# Substitutions in a minibinder against a Halobacteriales winged helix-turn-helix protein

The binder covers a long, helical surface on a winged helix-turn-helix DNA-binding protein from Halobacteriales. Stretches near the two ends of the target sequence form this surface, a strip of leucines, valines and alanines bordered by acidic and amide side chains. The binder, 65 residues in two helices, lays its first helix along the strip.

Target sequence: MMMDRLTEQVAKEARDLQILQAVVDHHPIGIVRISKETGVPEHKVRYSLRMLENDGFIDPTQQGAVPAEDIDERVDDINAGLDELAERVDSLSSAADVVEAAAEPEA

Starting binder: SSIRRRLRAAYRKLILTALRLYVLELIESGASPEIINSATRFLREVAREFAAEDAAEEEEEEDDQ

Backbone model:
């Protein structure tokens, strides 16, 4: 129940990052080319591009989407936020020893 | 480019962190050991694949520069 919601949120965020990567790599780039490059259906690409534009990661042009001028700073912000999240999850994992238990099978 | 590399790092970090959190939630929800071990094995496979891709990408960039 909570995992279903978390899985949906992560899939959405991962899709947004995949699409942003395609824009960084191939700009200017449009919906159809992004869909082919990422394997993401066109309607989801359109949605993600709208969210990325609203959040200030990309700008639309007549030739397609391009990265925002301050994309470097924004990517640093993404990584900083994810580092903080990873540290919080590591604290939980270490307390539960989840990774260690799986890494040492009894065979 | 530097932006490209940092963005791929963000993507991989999101995926791995989400998988770790997923495994934790399986444990807390009382999932069977078989399910937990399967999810953890998948996490480790993804982590290994990402590390291999990072190493290959670093070699390619050094050769280009």
């Amino acid at each position: 129940m909570m995992m279903d919601r978390l899985t949906e949120q992560v899939a959405k965020e991962a899709r947004d990052l995949q699409i942003l990567q395609a824009v960084v790599d191939h700009h200017p780039i449009g919906i159809v080319r992004i869909s082919k490059e990422t394997g993401v259906p066109e309607h989801k690409v359109r949605y993600s591009l709208r969210m990325l534009e609203n959040d200030g990661f990309i700008d639309p042009t007549q030739q397609g989407a391009v990265p925002a001028e301050d994309i470097d700073e924004r990517v640093d912000d993404i990584n900083a936020g994810l580092d903080e999240l990873a540290e919080r999850v590591d604290s939980l994992s270490s307390a539960a020893d989840v990774v260690e238990a799986a890494a040492e099978p009894e065979a | 480019s530097s932006i490209r590399r940092r963005l791929r790092a963000a993507y991989r970090k999101l995926i791995l962190t989400a998988l770790r959190l997923y495994v934790l939630e399986l444990i807390e929800s009382g999932a069977s050991p078989e399910i937990i071990n399967s999810a953890t094995r998948f996490l480790r496979e993804v982590a290994r694949e990402f590390a291999a891709e990072d190493a290959a990408e670093e070699e390619e960039e050094e050769d280009d520069q």

All structures and outcomes here are computed, not measured: each effect comes from comparing how well the predicted interfaces score. Substitutions are always in the binder, and each mutant is built on and compared with the running best, initially the starting design.

## 1. Arg6Val/Leu14Phe

Arg6Val/Leu14Phe is a far poorer predicted binder, with no reliable placement on the target. In the starting design, Arg6 forms salt bridges with target Asp72 and Asp76, while Leu14 sits against target Glu13, Ala14 and Leu82. Valine cannot pair with the acids and phenylalanine may crowd its site, so either could be responsible.

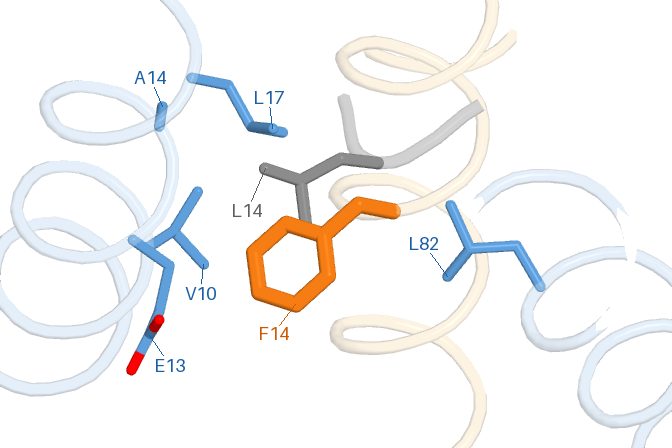
Leu14Phe near target Val10, Glu13, Ala14, Leu17 and Leu82, with the old side chain gray, the new one orange and target residues blue. Throughout, dashed lines are the polar contacts of just the one model drawn; the discussion ignores those that don't recur across predictions.

## 2. Ile3Arg/Arg20Leu

With Ile3Arg/Arg20Leu, computed binding goes down sharply and the pose becomes uncertain. Ile3 rests on target Val24, Ile71 and Asp72; Arg20 lies across target Val89 and pairs with Asp90. The mutant puts a charge on a largely nonpolar patch and removes a salt bridge, both plausible costs.

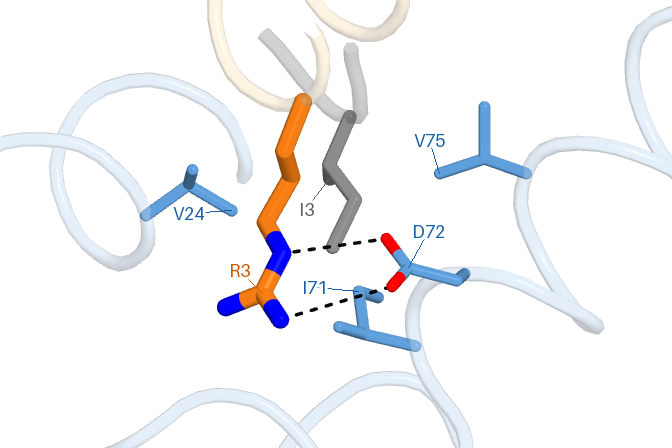
Ile3Arg beside target Val24, Ile71, Asp72 and Val75.

## 3. Ala9Pro/Ile27Gln

Ala9Pro/Ile27Gln scores far below the running best and yields no trustworthy complex. Ala9 only grazes target Asn79, and Ile27 has no lasting target contact, so lost contacts explain little. Proline, which lacks a backbone amide hydrogen, may disrupt the binding helix itself.

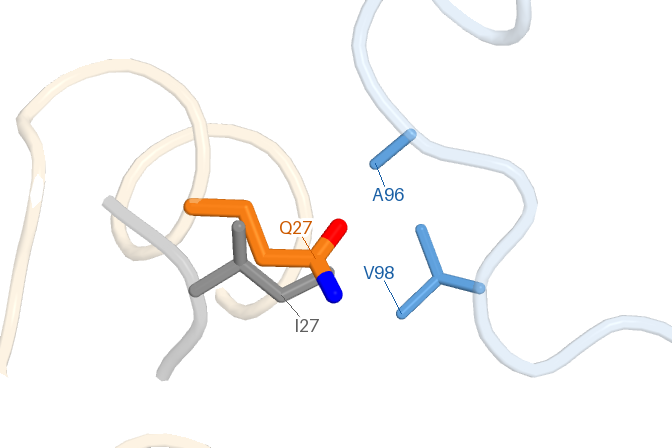
Ile27Gln with target Ala96 and Val98.

## 4. Tyr11Gln/Ala18Leu

Tyr11Gln/Ala18Leu is favored by the calculation and becomes the running best. Tyr11 lies against target Ala14, Leu17 and Gln18; Gln11 keeps the Leu17 contact and hydrogen-bonds to target Gln21. Where Ala18 reaches only target Val10, Leu18 also covers Thr7 and Ala11. Nearby, binder Leu21 gains contact with target Val10, and binder Tyr22 with target Thr7. Both the polar pairing and the fuller packing could contribute.

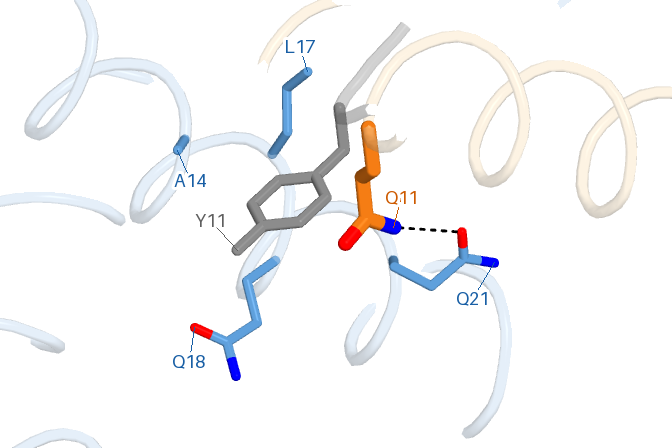
Tyr11Gln among target Ala14, Leu17, Gln18 and Gln21.

## 5. Leu14Ile/Glu25Arg

Leu14Ile/Glu25Arg is expected to enhance affinity, and both substitutions are carried forward. Ile14 touches the same target residues as the leucine it replaces: Val10, Glu13, Ala14, Leu17 and Leu82. Glu25 hydrogen-bonds to target Thr7 but sits close to the like charge of target Asp4. Arg25 gives up that bond and forms a salt bridge with Asp4, still touching target Met3. Binder Tyr22 also leaves Thr7. Turning repulsion into attraction is the likelier explanation, although it is not tested alone.

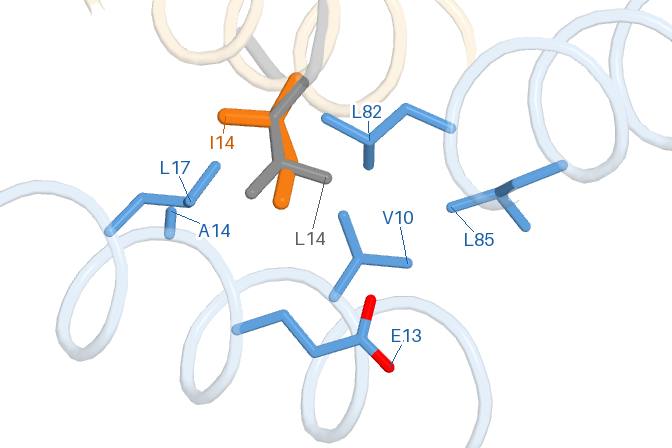
Leu14Ile surrounded by target Val10, Glu13, Ala14, Leu17, Leu82 and Leu85.

## 6. Arg4Gln

Arg4Gln is a better predicted binder and takes over as the running best. Arg4 forms a salt bridge with target Asp25 and hydrogen-bonds to its backbone. Gln4 holds Asp25 through a hydrogen bond and adds a backbone hydrogen bond with target Gln21, while binder Arg20 loses one to target Ser93. As the only substitution, it earns the credit. The shorter amide may fit this edge more comfortably, and an exposed salt bridge is often worth little in water.

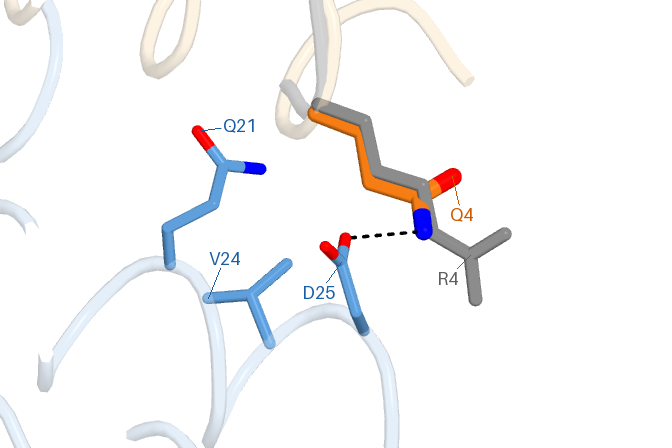
Arg4Gln next to target Gln21, Val24 and Asp25.

## 7. Asn37Ser

Asn37Ser leaves computed binding essentially unchanged and is not kept. Position 37 lies in the binder's second helix, where neither side chain makes persistent contact with the target, consistent with a neutral exchange.

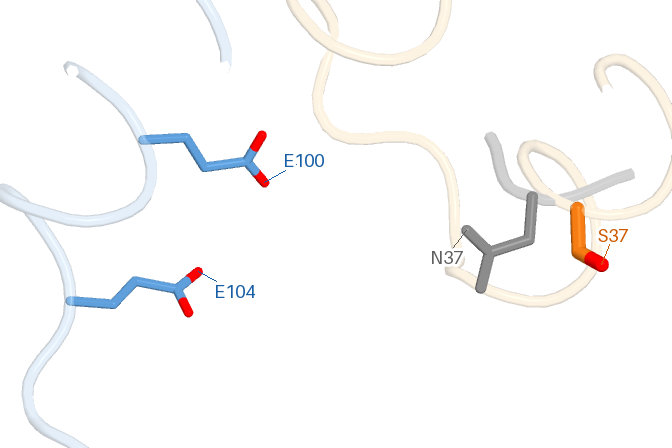
Asn37Ser with target Glu100 and Glu104.

## 8. Ile3Ala/Leu7Tyr

The calculation strongly disfavors Ile3Ala/Leu7Tyr and cannot place it with confidence. In the running best, Ile3 contacts target Ile71 and Asp72, and Leu7 nestles among target Leu20, Gln21, Val24 and Val75. Alanine probably leaves a gap, while tyrosine may be too bulky for the neighboring site.

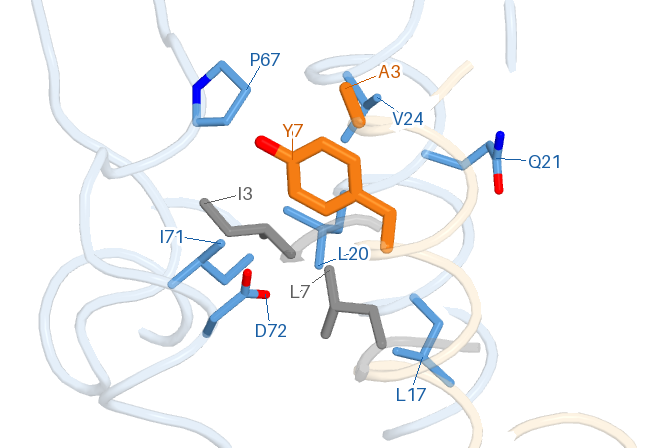
Leu7Tyr and Ile3Ala near target Leu17, Leu20, Gln21, Val24, Ile71 and Asp72.

## 9. Gln4Tyr/Thr17Val

Gln4Tyr/Thr17Val scores below the running best. Tyr4 leans on target Val24 and Asp25 but lacks the hydrogen bonds that Gln4 makes with Gln21 and Asp25. Thr17 contacts target Leu85 and Val89, whereas Val17 keeps Leu85 and shifts to Val10 and Ala86. Binder Ile3 also picks up target Val75. The new packing apparently does not repay the lost hydrogen bonds or the lost Val89 contact.

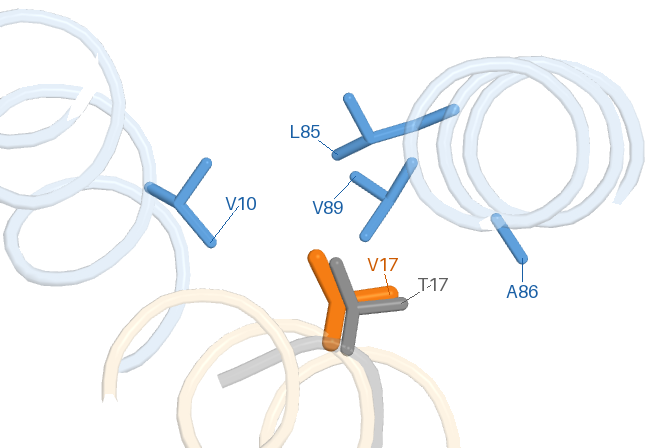
Thr17Val among target Val10, Leu85, Ala86 and Val89.

## 10. Leu21Gln/Glu28Leu

Leu21Gln/Glu28Leu is expected to reduce affinity greatly, and no dependable pose emerges. Binder Leu21 joins target Leu6, Val10 and Val89 in a hydrophobic cluster, while Glu28 merely brushes target Met3. Burying a polar amide in that cluster seems the more probable cause.

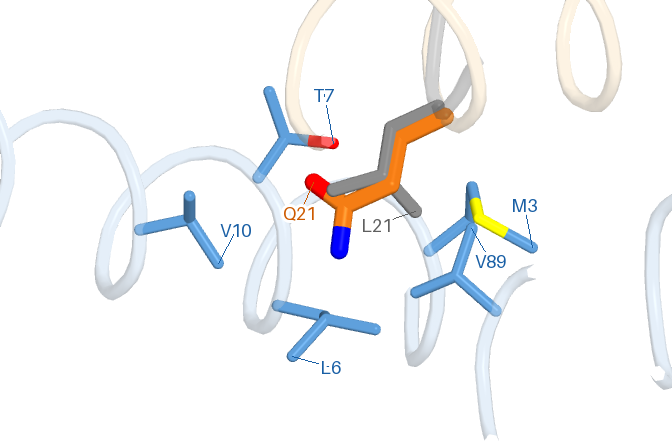
Leu21Gln, laid onto the earlier design's pose, with target Met3, Leu6, Thr7, Val10 and Val89.

## 11. Arg6Thr/Asn37Lys

Computed binding goes down steeply for Arg6Thr/Asn37Lys. Arg6 bridges target Asp72 and Asp76 and makes a backbone hydrogen bond with Asn79; Thr6 only rests against target Val75. Binder Gln4 also loses its bond to target Gln21, and binder Ile14 its contact with target Leu17, which binder Ala10 now touches. Position 37 remains off the interface, so the loss of the arginine is the main suspect, as it may be in the first mutant.

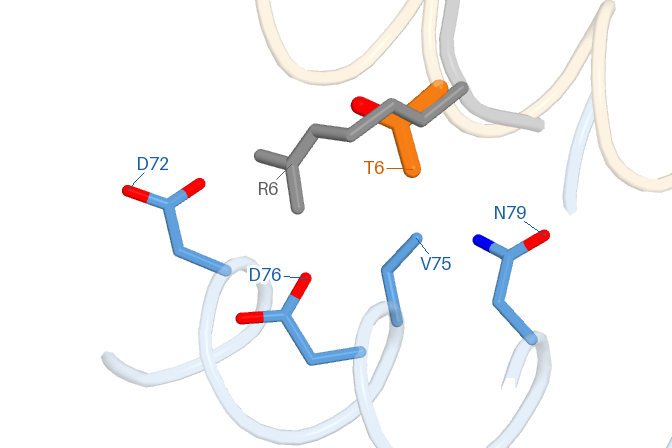
Arg6Thr facing target Asp72, Val75, Asp76 and Asn79.

## 12. Leu7Asp/Leu24Asn

Leu7Asp/Leu24Asn is a much poorer predicted binder. It adopts a different pose, in which Asp7 has no stable partner in place of the hydrophobic site that Leu7 fills. Leu24 covers target Met3, Leu92 and Ser93, but Asn24 ends up against target Leu82. Making both leucines polar probably removes the anchors that keep the helix in register.

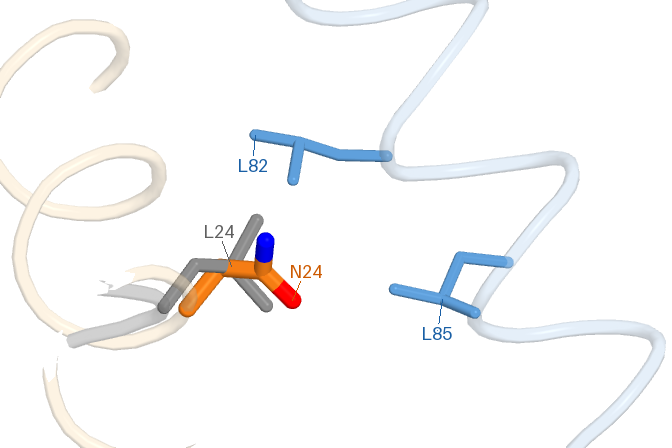
Leu24Asn with target Leu82 and Leu85, the old binder laid onto the new pose.

## 13. Ala9Val/Asp64Ser

Ala9Val/Asp64Ser scores above the running best and replaces it. Val9, like alanine, just skims target Asn79, and position 64, at the end of the second helix, has no regular target contact before or after. The contacts do not explain this gain. Removing a negative charge might help against an acidic target, but that is conjecture.

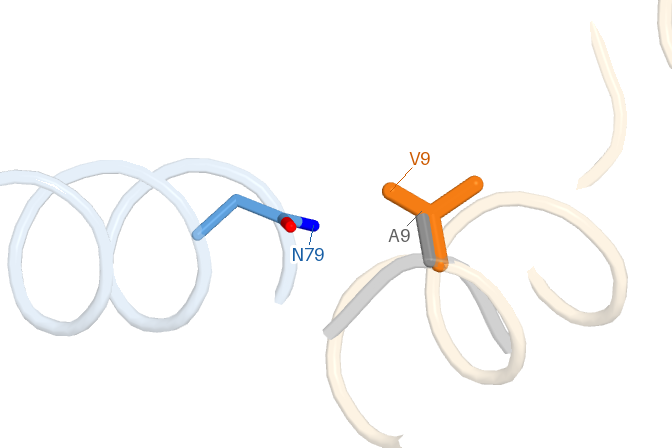
Ala9Val beside target Asn79.

## 14. Leu21Gly

Leu21Gly is heavily disfavored by the calculation. The leucine's packing against target Leu6, Val10 and Val89 disappears, leaving only a faint contact with target Met3, although binder Thr17 now reaches Val10. This single substitution shows that position 21 matters in its own right. Glycine probably both empties the cluster and loosens the helix.

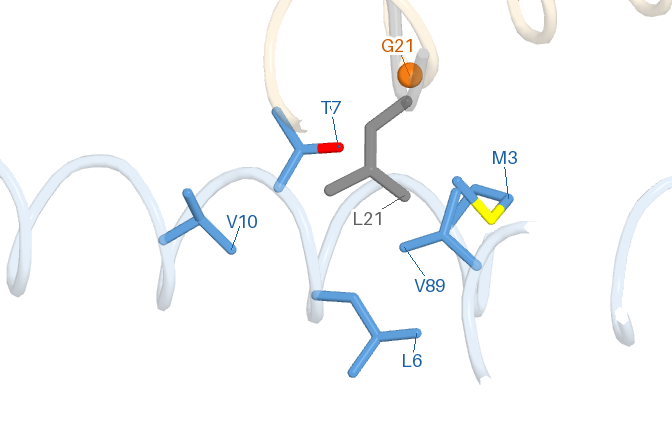
Leu21Gly with target Met3, Leu6, Thr7, Val10 and Val89.

## 15. Ile3Thr/Phe50Asn

Ile3Thr/Phe50Asn is expected to reduce affinity. Thr3 keeps the isoleucine's contacts with target Ile71 and Asp72, adds Val75 and hydrogen-bonds to Asp72. Binder Arg6, however, loses its salt bridge to that aspartate, while binder Gln11, Leu18 and Tyr22 gain some packing. Position 50 stays clear of the target, but the phenylalanine may support the binder's own fold. Either this or the lost bridge could account for the decline.

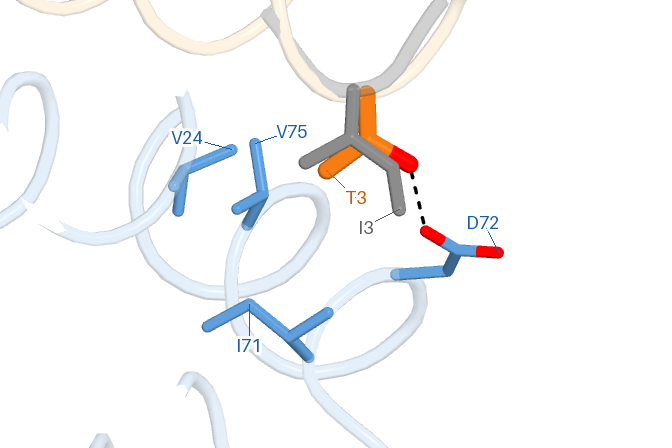
Ile3Thr near target Val24, Ile71, Asp72 and Val75.

## 16. Ile3Thr/Arg20Lys

Ile3Thr/Arg20Lys scores about level with the running best, which stays in place. Thr3 again preserves the contacts with target Ile71 and Asp72 and adds a hydrogen bond to Asp72. Lys20 retains the salt bridge to target Asp90 but not the arginine's contact with Val89. Unless their effects cancel, both substitutions are tolerated, which shifts suspicion in the previous mutant toward Phe50Asn.

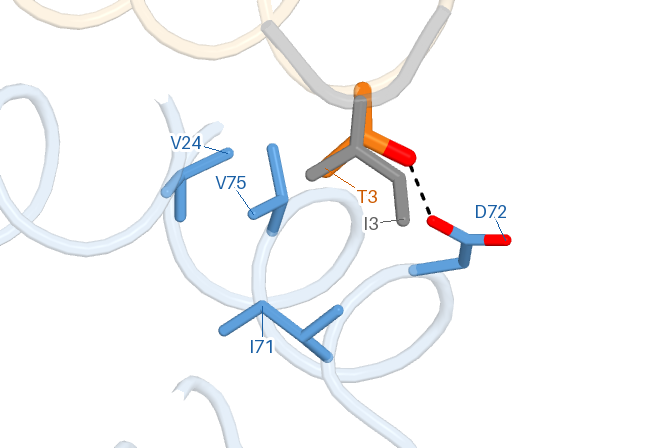
Ile3Thr with target Val24, Ile71, Asp72 and Val75.

## 17. Lys13Ala/Thr17Tyr

For Lys13Ala/Thr17Tyr, computed binding goes far down and the binder's position is unresolved. Lys13 hydrogen-bonds to target Asn79, lies along Leu82 and pairs with Asp83, all likely beyond the reach of alanine. Tyrosine may also overfill the space that Thr17 occupies against target Leu85 and Val89. The two effects cannot be separated.

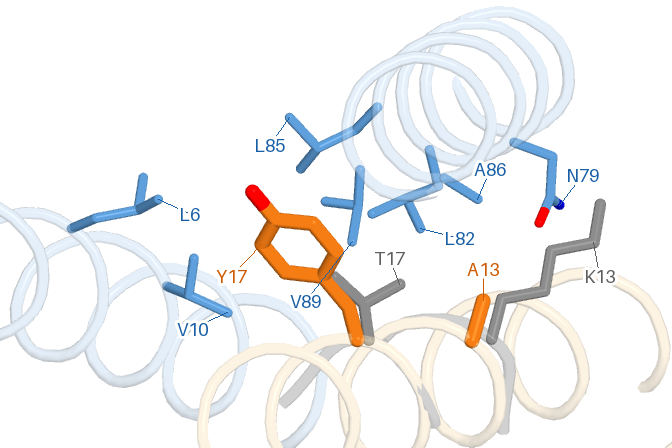
Thr17Tyr and Lys13Ala near target Val10, Asn79, Leu82, Leu85, Ala86 and Val89.

## 18. Leu7Lys/Arg20Met

Leu7Lys/Arg20Met falls far below the running best in the calculation, without a convincing pose. Lysine brings a charge to the site that Leu7 fills among target Leu20, Val24 and Val75, and methionine cannot replace the salt bridge from Arg20 to target Asp90. Both changes work against the local chemistry, so either may contribute.

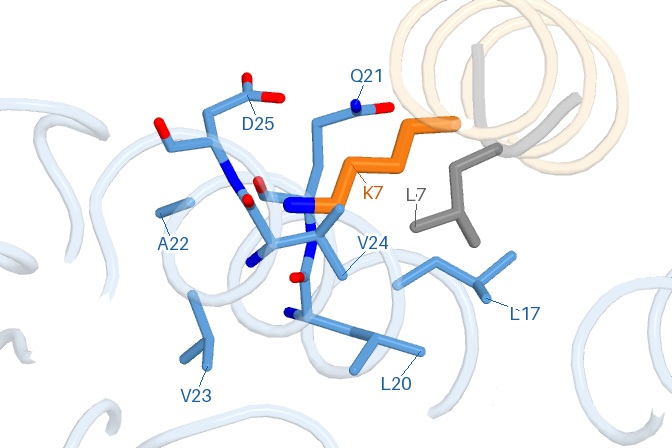
Leu7Lys, laid onto the earlier design's pose, with target Leu17, Leu20, Gln21, Val24 and Asp25.

## The final design and what the target wants

The overall best is mutant 13, which carries Arg4Gln/Ala9Val/Tyr11Gln/Leu14Ile/Ala18Leu/Glu25Arg/Asp64Ser. It is a far better predicted binder than the starting design, with a confidently modelled interface.

Final binder: SSIQRRLRVAQRKIILTLLRLYVLRLIESGASPEIINSATRFLREVAREFAAEDAAEEEEEEDSQ

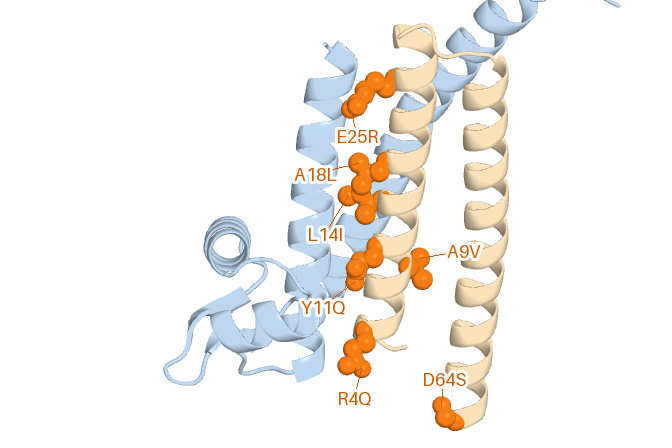
The final complex, with the target pale blue, the binder pale orange and side chains that differ from the start as orange spheres.

The predictions favor an unbroken helix with medium-sized aliphatic side chains along the target's nonpolar strip. Binder Leu21, against target Leu6, Val10 and Val89, has the most direct support. Binder Leu7, Ile14, Leu18 and Leu24 complete the row, although their evidence comes from paired substitutions. Position 3 appears to accept isoleucine or threonine, and position 17 is best left compact.

Along the acidic border, the calculations favor positive side chains: binder Arg6 for target Asp72 and Asp76, Lys13 for Asp83, arginine or lysine at position 20 for Asp90, and Arg25 for Asp4. Near target Gln21 and Asp25, they prefer hydrogen-bonding glutamines at binder positions 4 and 11.

The changes to avoid are those that accompany predicted losses: polar or charged residues in place of the anchoring leucines, aromatic rings at positions 4, 7, 14 and 17, removal of the positive charge at 6, 13 or 20, and proline or glycine within the binding helix.